Side-chain changes in a nanobody against a DUF7660 domain-containing protein

The starting design was a 123-residue nanobody modelled against a DUF7660 domain-containing protein from Pseudomonadota, with all three CDRs resting on a surface of helices and loops. The structures and binding effects described here, however reasonable they look, were computed and not measured.

Target sequence: MSVDDPRIVDLDVLLETVHDESTFIDFVDALAADFALEKELEDGKPVPYSAGLLGWENGTIDNFLGASARWGETGVFADKQNPWRRCAHILYAGKWYE

Starting nanobody: EVQLVESGGGLVQPGGSLRLSCAASIFNFSHSPMSWVRQAPGKGLEWVAVILPSGTYTDYVDSVKGRFTISRDNAKKSLYLQMNSLRAEDTAVYYCARGKGPPSKPRGGSVVRGQGTLVTVSS

This is the structural model for those sequences.
Amino acid sequence: MSVDDPRIVDLDVLLETVHDESTFIDFVDALAADFALEKELEDGKPVPYSAGLLGWENGTIDNFLGASARWGETGVFADKQNPWRRCAHILYAGKWYE
Amino acid sequence: EVQLVESGGGLVQPGGSLRLSCAASIFNFSHSPMSWVRQAPGKGLEWVAVILPSGTYTDYVDSVKGRFTISRDNAKKSLYLQMNSLRAEDTAVYYCARGKGPPSKPRGGSVVRGQGTLVTVSS
Repeated sequence: MSVDDPRIVDLDVLLETVHDESTFIDFVDALAADFALEKELEDGKPVPYSAGLLGWENGTIDNFLGASARWGETGVFADKQNPWRRCAHILYAGKWYE
Repeated sequence: EVQLVESGGGLVQPGGSLRLSCAASIFNFSHSPMSWVRQAPGKGLEWVAVILPSGTYTDYVDSVKGRFTISRDNAKKSLYLQMNSLRAEDTAVYYCARGKGPPSKPRGGSVVRGQGTLVTVSS
């Protein structure tokens, strides 16, 4: 069974809207809210060694930023026509890339 | 706990097709990017393809673009790789994995993966 909560934002869908500074900032805010929601849904319960309920693998600032940088070096989802969305993809990878 | 079971491998002639499946026992599957990686005999792991949680964003290593299609079914917690126009160099053990992409820098550490499924492309 997957986690169902109406507050969960589909971050992939939100990525499609990113095309300028305002929509990029909206994405960054949604990404932060996604982390906060995961912690709220876990409500202090022990989590397994795997990813959290909403898929967060990297829960410290250094791991998150490091994962983003390593993902950015891969070139995957590069988009010369939309550097705002490219940057959003890089930050998004901070959530899950190891 | 994470469990990934790959299937669908086999012996196929060059130019043939195979469809790999991955059954994932991951409670957060619908929120996890998924990847296929492969290991040819005597070689290291090579990233093959990635798909983001919604299925909207996919990407591939250049050598398989246009021939392979990654897909997912979040309701069934399943990941797929459709492989067409197979070539001898596609021979490898294929693994599904959570959150993998091409390596960028040496980092160390290992990742949890299943047993893999062997694809042999030979005349």

Numbering is sequential along each chain and follows no antibody scheme. CDR1 lay against the target's G52 to L54 loop and W96. CDR2 covered the target's acidic D12 and E16 and a hydrophobic patch around V76, F77 and Y92, while CDR3 reached target E57, Y97 and the helix bearing R70, E73 and T74. Each step changed the template, meaning the best design up to that point, and was judged against it.

The first step was D59->E in CDR2, where the aspartate lay against target V76 and F77 and hydrogen bonded to the F77 backbone. The variant scored far below the template and could not be placed reliably on the target. Since the charge was unchanged, the extra methylene may have carried the carboxylate past its backbone partner.

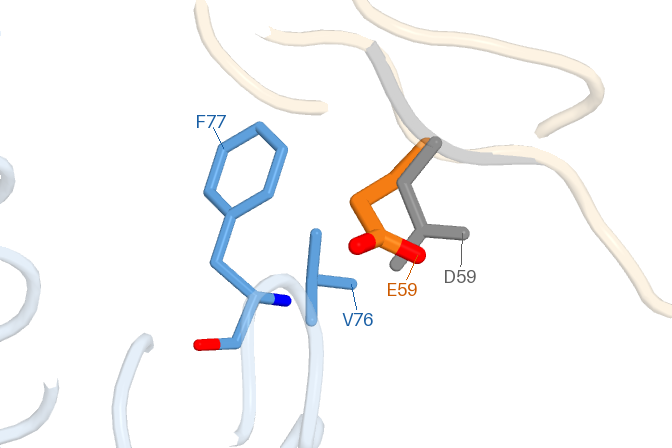
D59->E laid onto the earlier design's pose near target V76 and F77, with the old side chain gray, the new one orange and target residues blue. In every panel, a dashed line is a polar contact in that particular model; the text goes by what most predictions agree on, which may be fewer bonds.

In CDR3, P102->N replaced a proline that touched target T74 and V76 and made a backbone hydrogen bond to Y97. This was expected to hurt badly, and no dependable complex emerged. Proline offers a nonpolar ring and a restrained backbone, and asparagine probably substituted for neither.

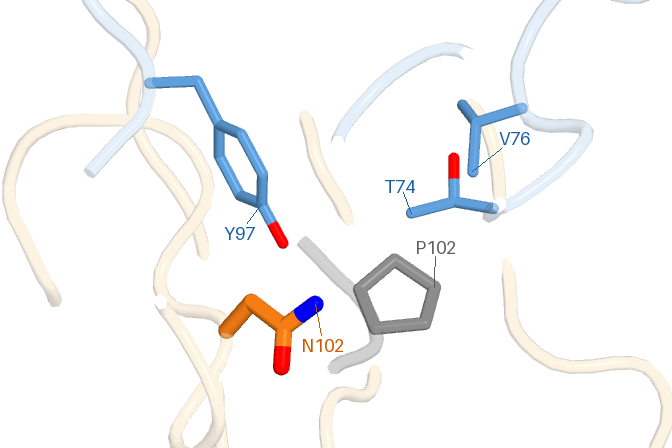
P102->N laid onto the earlier design's pose, with target T74, V76 and Y97.

Y57->H in CDR2 came together with S104->T in CDR3. The tyrosine had contacted target L15, E16, F77 and H89, and the serine target R70. The pair scored above the template and replaced it. The histidine exchanged L15 for target D12, and the threonine added target E73, although binder K105 lost its packing and salt bridge with that glutamate. A smaller ring or an added methyl could each have improved the fit, but their effects were not separated.

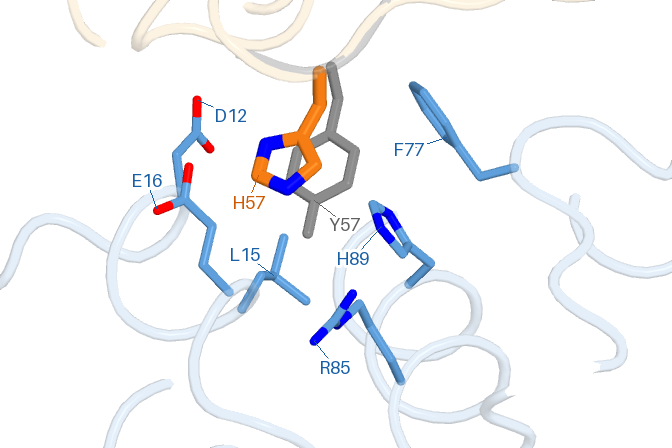
Y57->H among target D12, L15, E16, F77, R85 and H89.

The next step combined P53->Y and D59->Q in CDR2, where the proline rested on target D12 and the aspartate held the V76 and F77 loop. It scored far below the template, with no trustworthy binding mode. Either the bulky tyrosine or the glutamine, which is longer than aspartate just as glutamate is, could have been responsible.

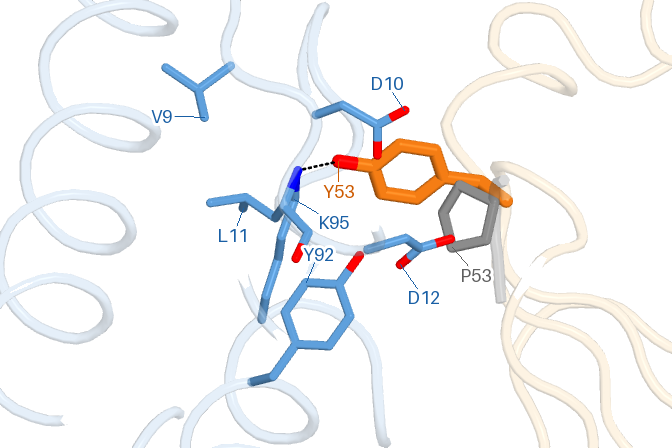
P53->Y with target V9, D10, L11, D12, Y92 and K95.

G101->P altered a CDR3 glycine that only grazed target W71 and Y97. The change was expected to hurt severely, and the nanobody's placement became uncertain. Such slight contacts do not explain the loss, but glycine can adopt backbone angles closed to proline, and the loop may have needed them.

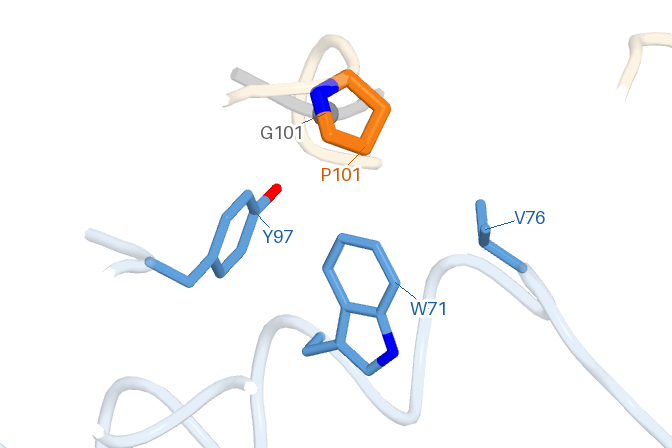
G101->P beside target W71, V76 and Y97.

Binder S54, in CDR2, sat against target D12 and hydrogen bonded to it through both backbone and side chain. With S54->D, the design scored far below the template. There was no reliable model to inspect, but replacing a hydroxyl donor with a carboxylate probably turned a hydrogen bond into repulsion between two acids.

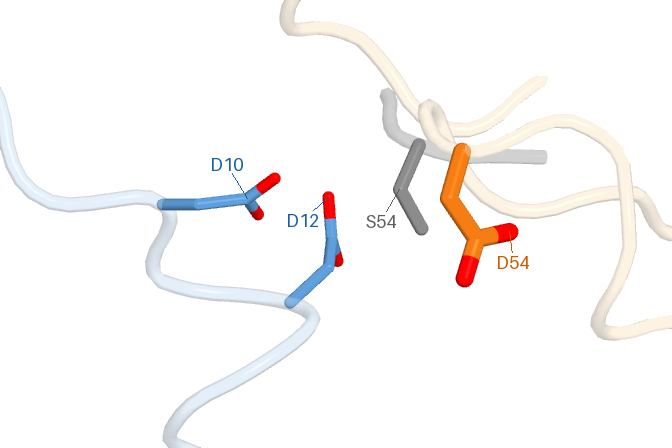
S54->D next to target D10 and D12.

V50->E exchanged a CDR2 valine that, in this template, lay against target W71 and F77. It was expected to hurt greatly and gave no convincing complex. Burying a charge against aromatic rings means shedding water with little in return, which was the likely cost here.

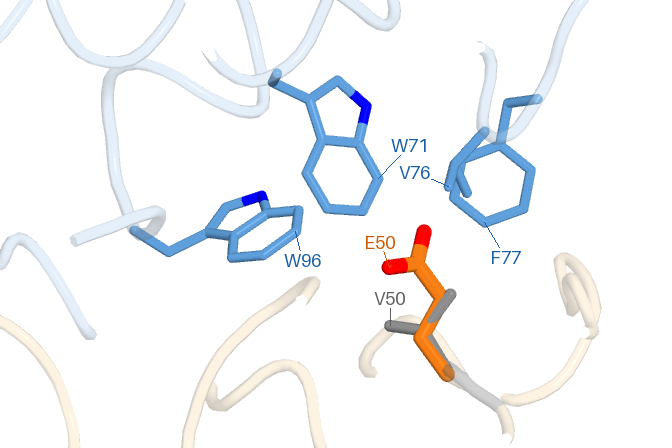
V50->E laid onto the earlier design's pose, with target W71, V76, F77 and W96.

P53->L returned to the CDR2 proline beside target D12, now as a single change. The variant scored far below the template, and its position on the target was unresolved. Leucine may have been too large for this turn, as tyrosine may have been earlier.

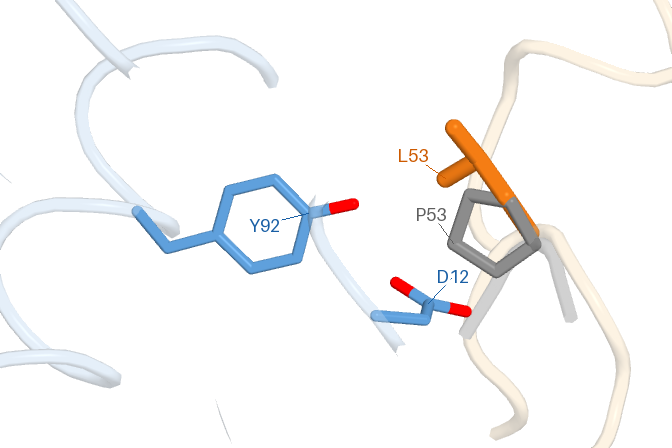
P53->L with target D12 and Y92.

In CDR1, P33->Y replaced a proline that leaned on target W96. This was expected to hurt heavily, and the model found no firm placement. Proline sits compactly against a tryptophan ring, and a tyrosine probably needed more room than the site offered.

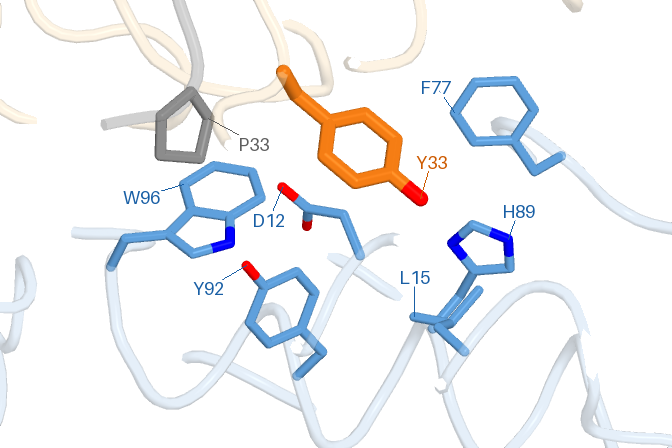
P33->Y with target D12, L15, F77, H89, Y92 and W96.

P33->F put phenylalanine in place of the same binder proline at target W96. It too scored far below the template, again without a dependable complex. The tyrosine hydroxyl was therefore unlikely to have been the main problem, leaving ring size or the loss of proline's backbone restraint as better explanations.

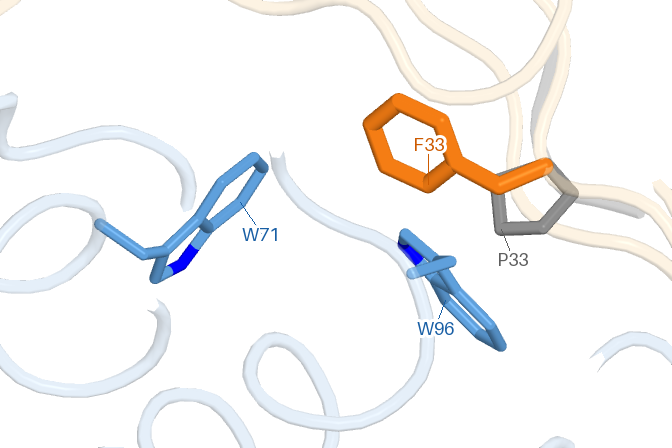
P33->F near target W71 and W96.

H57->L changed the CDR2 histidine that touched target D12, E16, F77 and H89. The variant scored above the template and was carried forward. Leucine kept the contacts with D12, E16 and F77 and gave up H89. The position evidently did not require an aromatic ring, and a moderately sized aliphatic side chain may have fitted F77 without the cost of burying polar atoms.

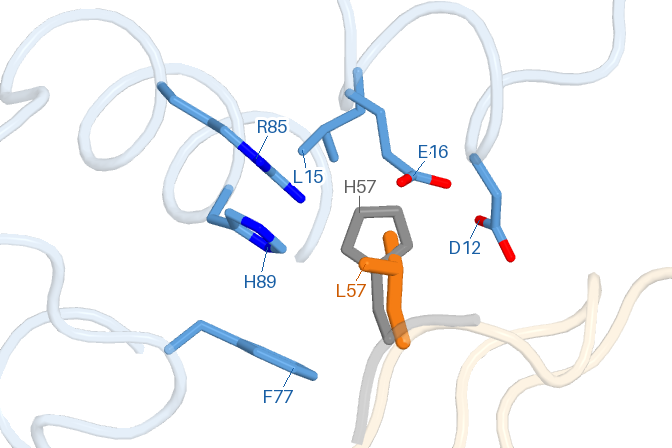
H57->L among target D12, L15, E16, F77, R85 and H89.

P53->A in CDR2 was paired with K105->E in CDR3. By now the proline only brushed target D12 and Y92, and the lysine was at the margin of target E73. The pair scored about level with the template and was not kept. The alanine made a backbone hydrogen bond to D12, while the new glutamate had no lasting target contact. Unless the two effects cancelled, binder position 53 needed smallness more than proline itself, and the lysine contributed little.

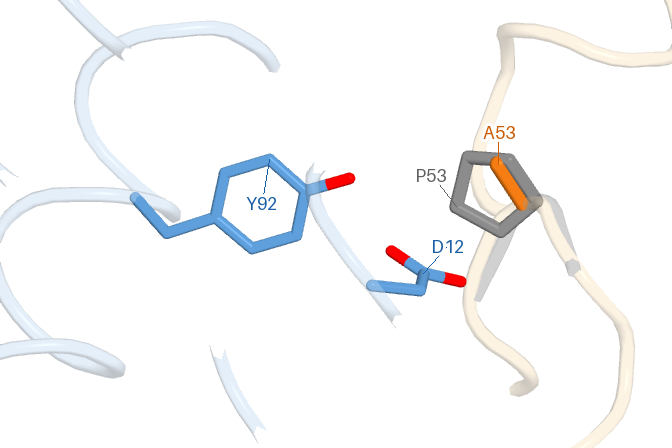
P53->A with target D12 and Y92.

P106->R replaced a CDR3 proline that had no consistent contact with the target. The design scored far above the template and took its place. The arginine lay along target R70 and E73 and formed a salt bridge with E73, and binder T104 gained a hydrogen bond to the same glutamate. This fuller engagement of the helix apparently outweighed the contacts lost by binder H31, L52 and R98 with target I8, W96 and S50, respectively.

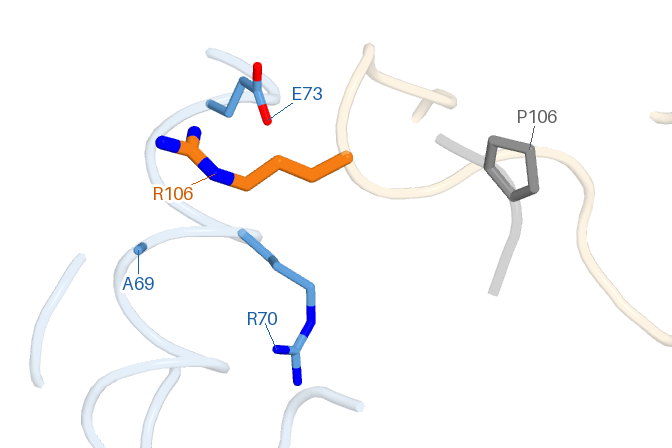
P106->R with the old binder laid onto the new pose, beside target A69, R70 and E73.

L52->F in CDR2 and R98->L in CDR3 were made together. The original leucine nestled against target F77 and Y92, and the arginine formed a salt bridge with target E57. The combination was expected to hurt greatly. The phenylalanine additionally reached target D12, W71 and W96, but the salt bridge was gone, binder V50 lost target F77, and binder R107 lost its packing against target Y97 and E98. The missing charge pair, displacement by the larger ring, or both may have been to blame.

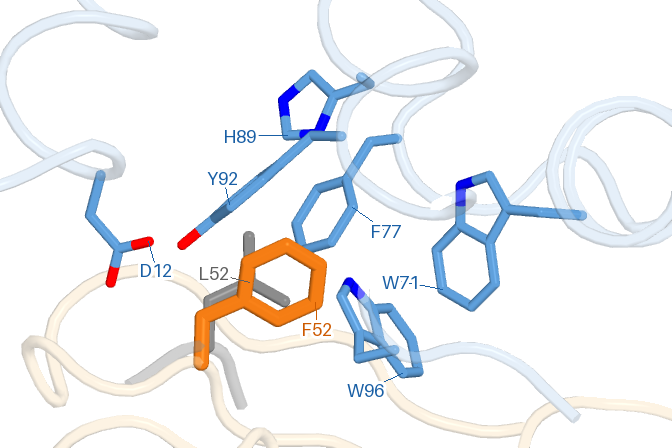
L52->F among target D12, W71, F77, H89, Y92 and W96.

L52->G removed that same binder side chain from target F77 and Y92. This variant scored far below the template. Glycine made only a glancing contact with target D12, and CDR3 lost some packing, although binder S54 and P102 gained hydrogen bonds. These presumably could not make up for a gap over the aromatic patch and a looser CDR2 backbone.

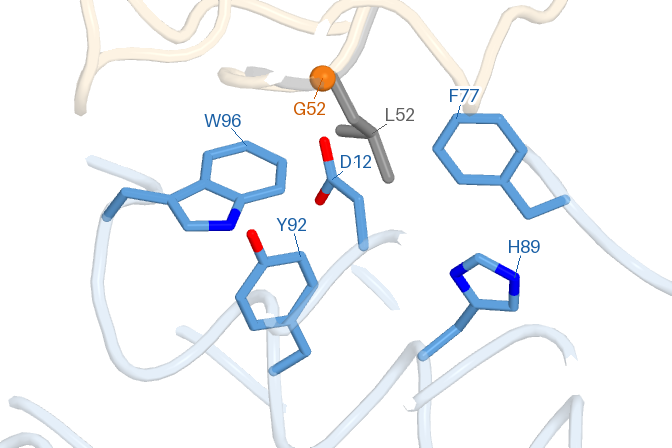
L52->G with target D12, F77, H89, Y92 and W96.

L57->E changed the CDR2 leucine that rested against target D12, E16 and F77. It was expected to hurt. The glutamate kept F77 and gained a salt bridge with target R85 and a hydrogen bond to H89, but lost D12 and E16. The new polar bonds may not have repaid the cost of putting a negative charge beside a phenyl ring and near two acids.

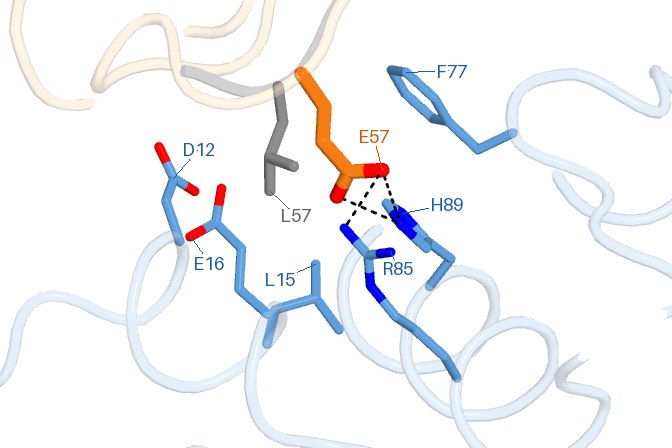
L57->E among target D12, L15, E16, F77, R85 and H89.

Two CDR3 changes followed, P102->T and K105->H, at the proline lying on target T74 and V76 and the lysine skimming target E73. Together they scored far below the template. The new threonine only grazed target E98, the histidine found no stable partner, and binder T104 lost its hold on target E73 and T74, despite gains elsewhere. The earlier steps at these positions made the proline the likelier cause, though this step did not isolate it.

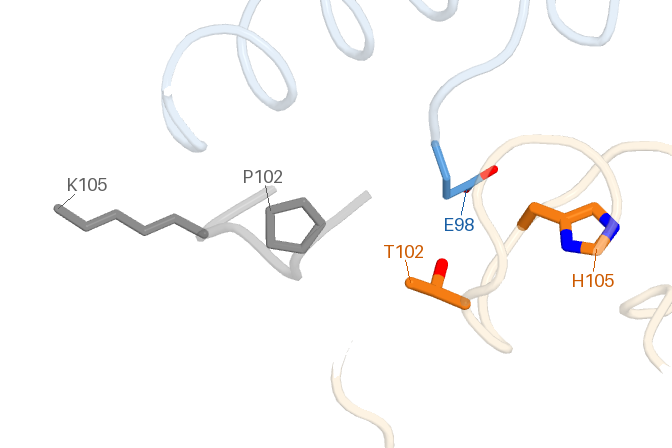
P102->T and K105->H with the old binder laid onto the new pose, near target E98.

R107->N replaced a CDR3 arginine that lay against target Y97 and E98 and hydrogen bonded to the E98 backbone, while sitting close to the like charge of target R70. The variant scored below the template. Asparagine made only a hydrogen bond to Y97, so the long side chain's contacts seem to have been worth more than relief from the repulsion.

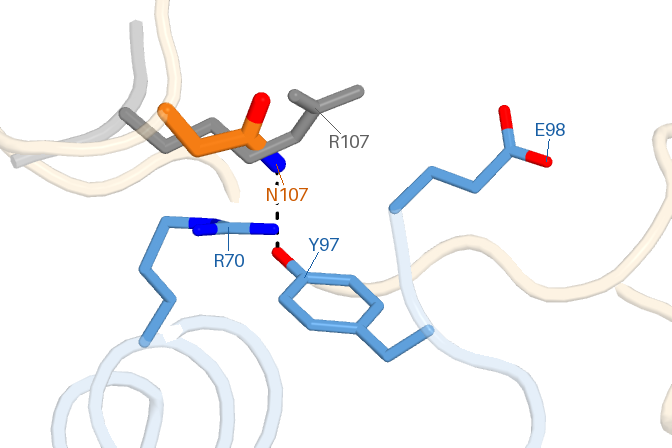
R107->N with target R70, Y97 and E98.

R106->N changed the neighbouring binder arginine, which ran along target R70 and E73 and paired with the charge of E73. The substitution was expected to hurt. Asparagine kept only the R70 contact, binder T104 lost its hydrogen bond to E73, and binder R107 lost its packing against target Y97 and E98. Arginine's reach and charge therefore probably mattered, beyond any effect of removing the original proline.

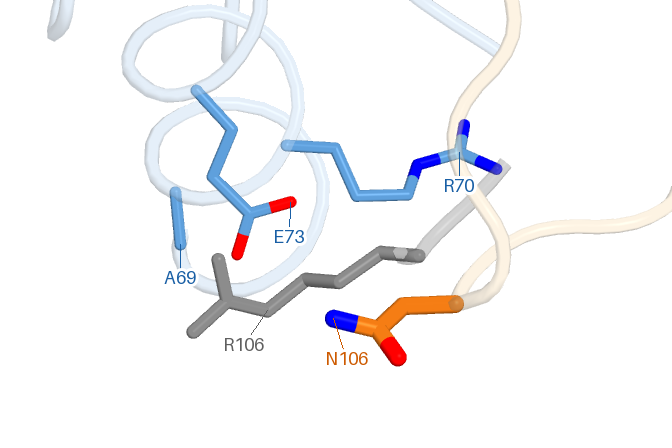
R106->N beside target A69, R70 and E73.

The best design overall carried Y57->L, reached by way of histidine, together with S104->T and P106->R. It scored far above the start, and its interface was predicted with confidence.

Final nanobody: EVQLVESGGGLVQPGGSLRLSCAASIFNFSHSPMSWVRQAPGKGLEWVAVILPSGTLTDYVDSVKGRFTISRDNAKKSLYLQMNSLRAEDTAVYYCARGKGPPTKRRGGSVVRGQGTLVTVSS

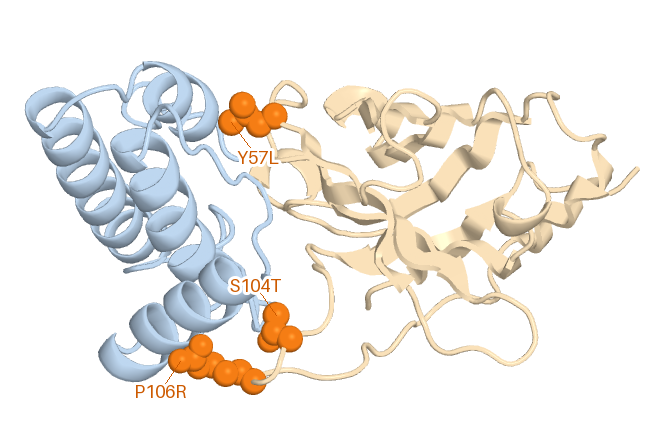
The whole final complex, with the target pale blue, the binder pale orange and the side chains that differ from the start as orange spheres.

Over the target's V76, F77, Y92 and W96, the predictions favored nonpolar side chains of modest size: binder P33, V50, L52, L57 and P102, alongside the unvaried framework W47. Around that patch they favored closely matched polar groups, with binder S54 at target D12 and the short D59 at the F77 backbone. In CDR3 they favored T104 and a long, positive R106 at target E73, and R107 along target Y97 and E98. The salt bridge from binder R98 to target E57 also looked worth keeping, though it was never tested alone.

The predictions argued against aromatic rings at binder position 33, bulk at 53, acids at 50, 54 or 57, and a longer side chain at 59. They also disfavored stripping the side chain from binder L52, shortening the arginines at 106 and 107, or disturbing the G101 and P102 pair. New contacts at a single residue were a poor guide by themselves, and the favored designs kept the hydrophobic patch covered while placing charge where it had a complementary partner.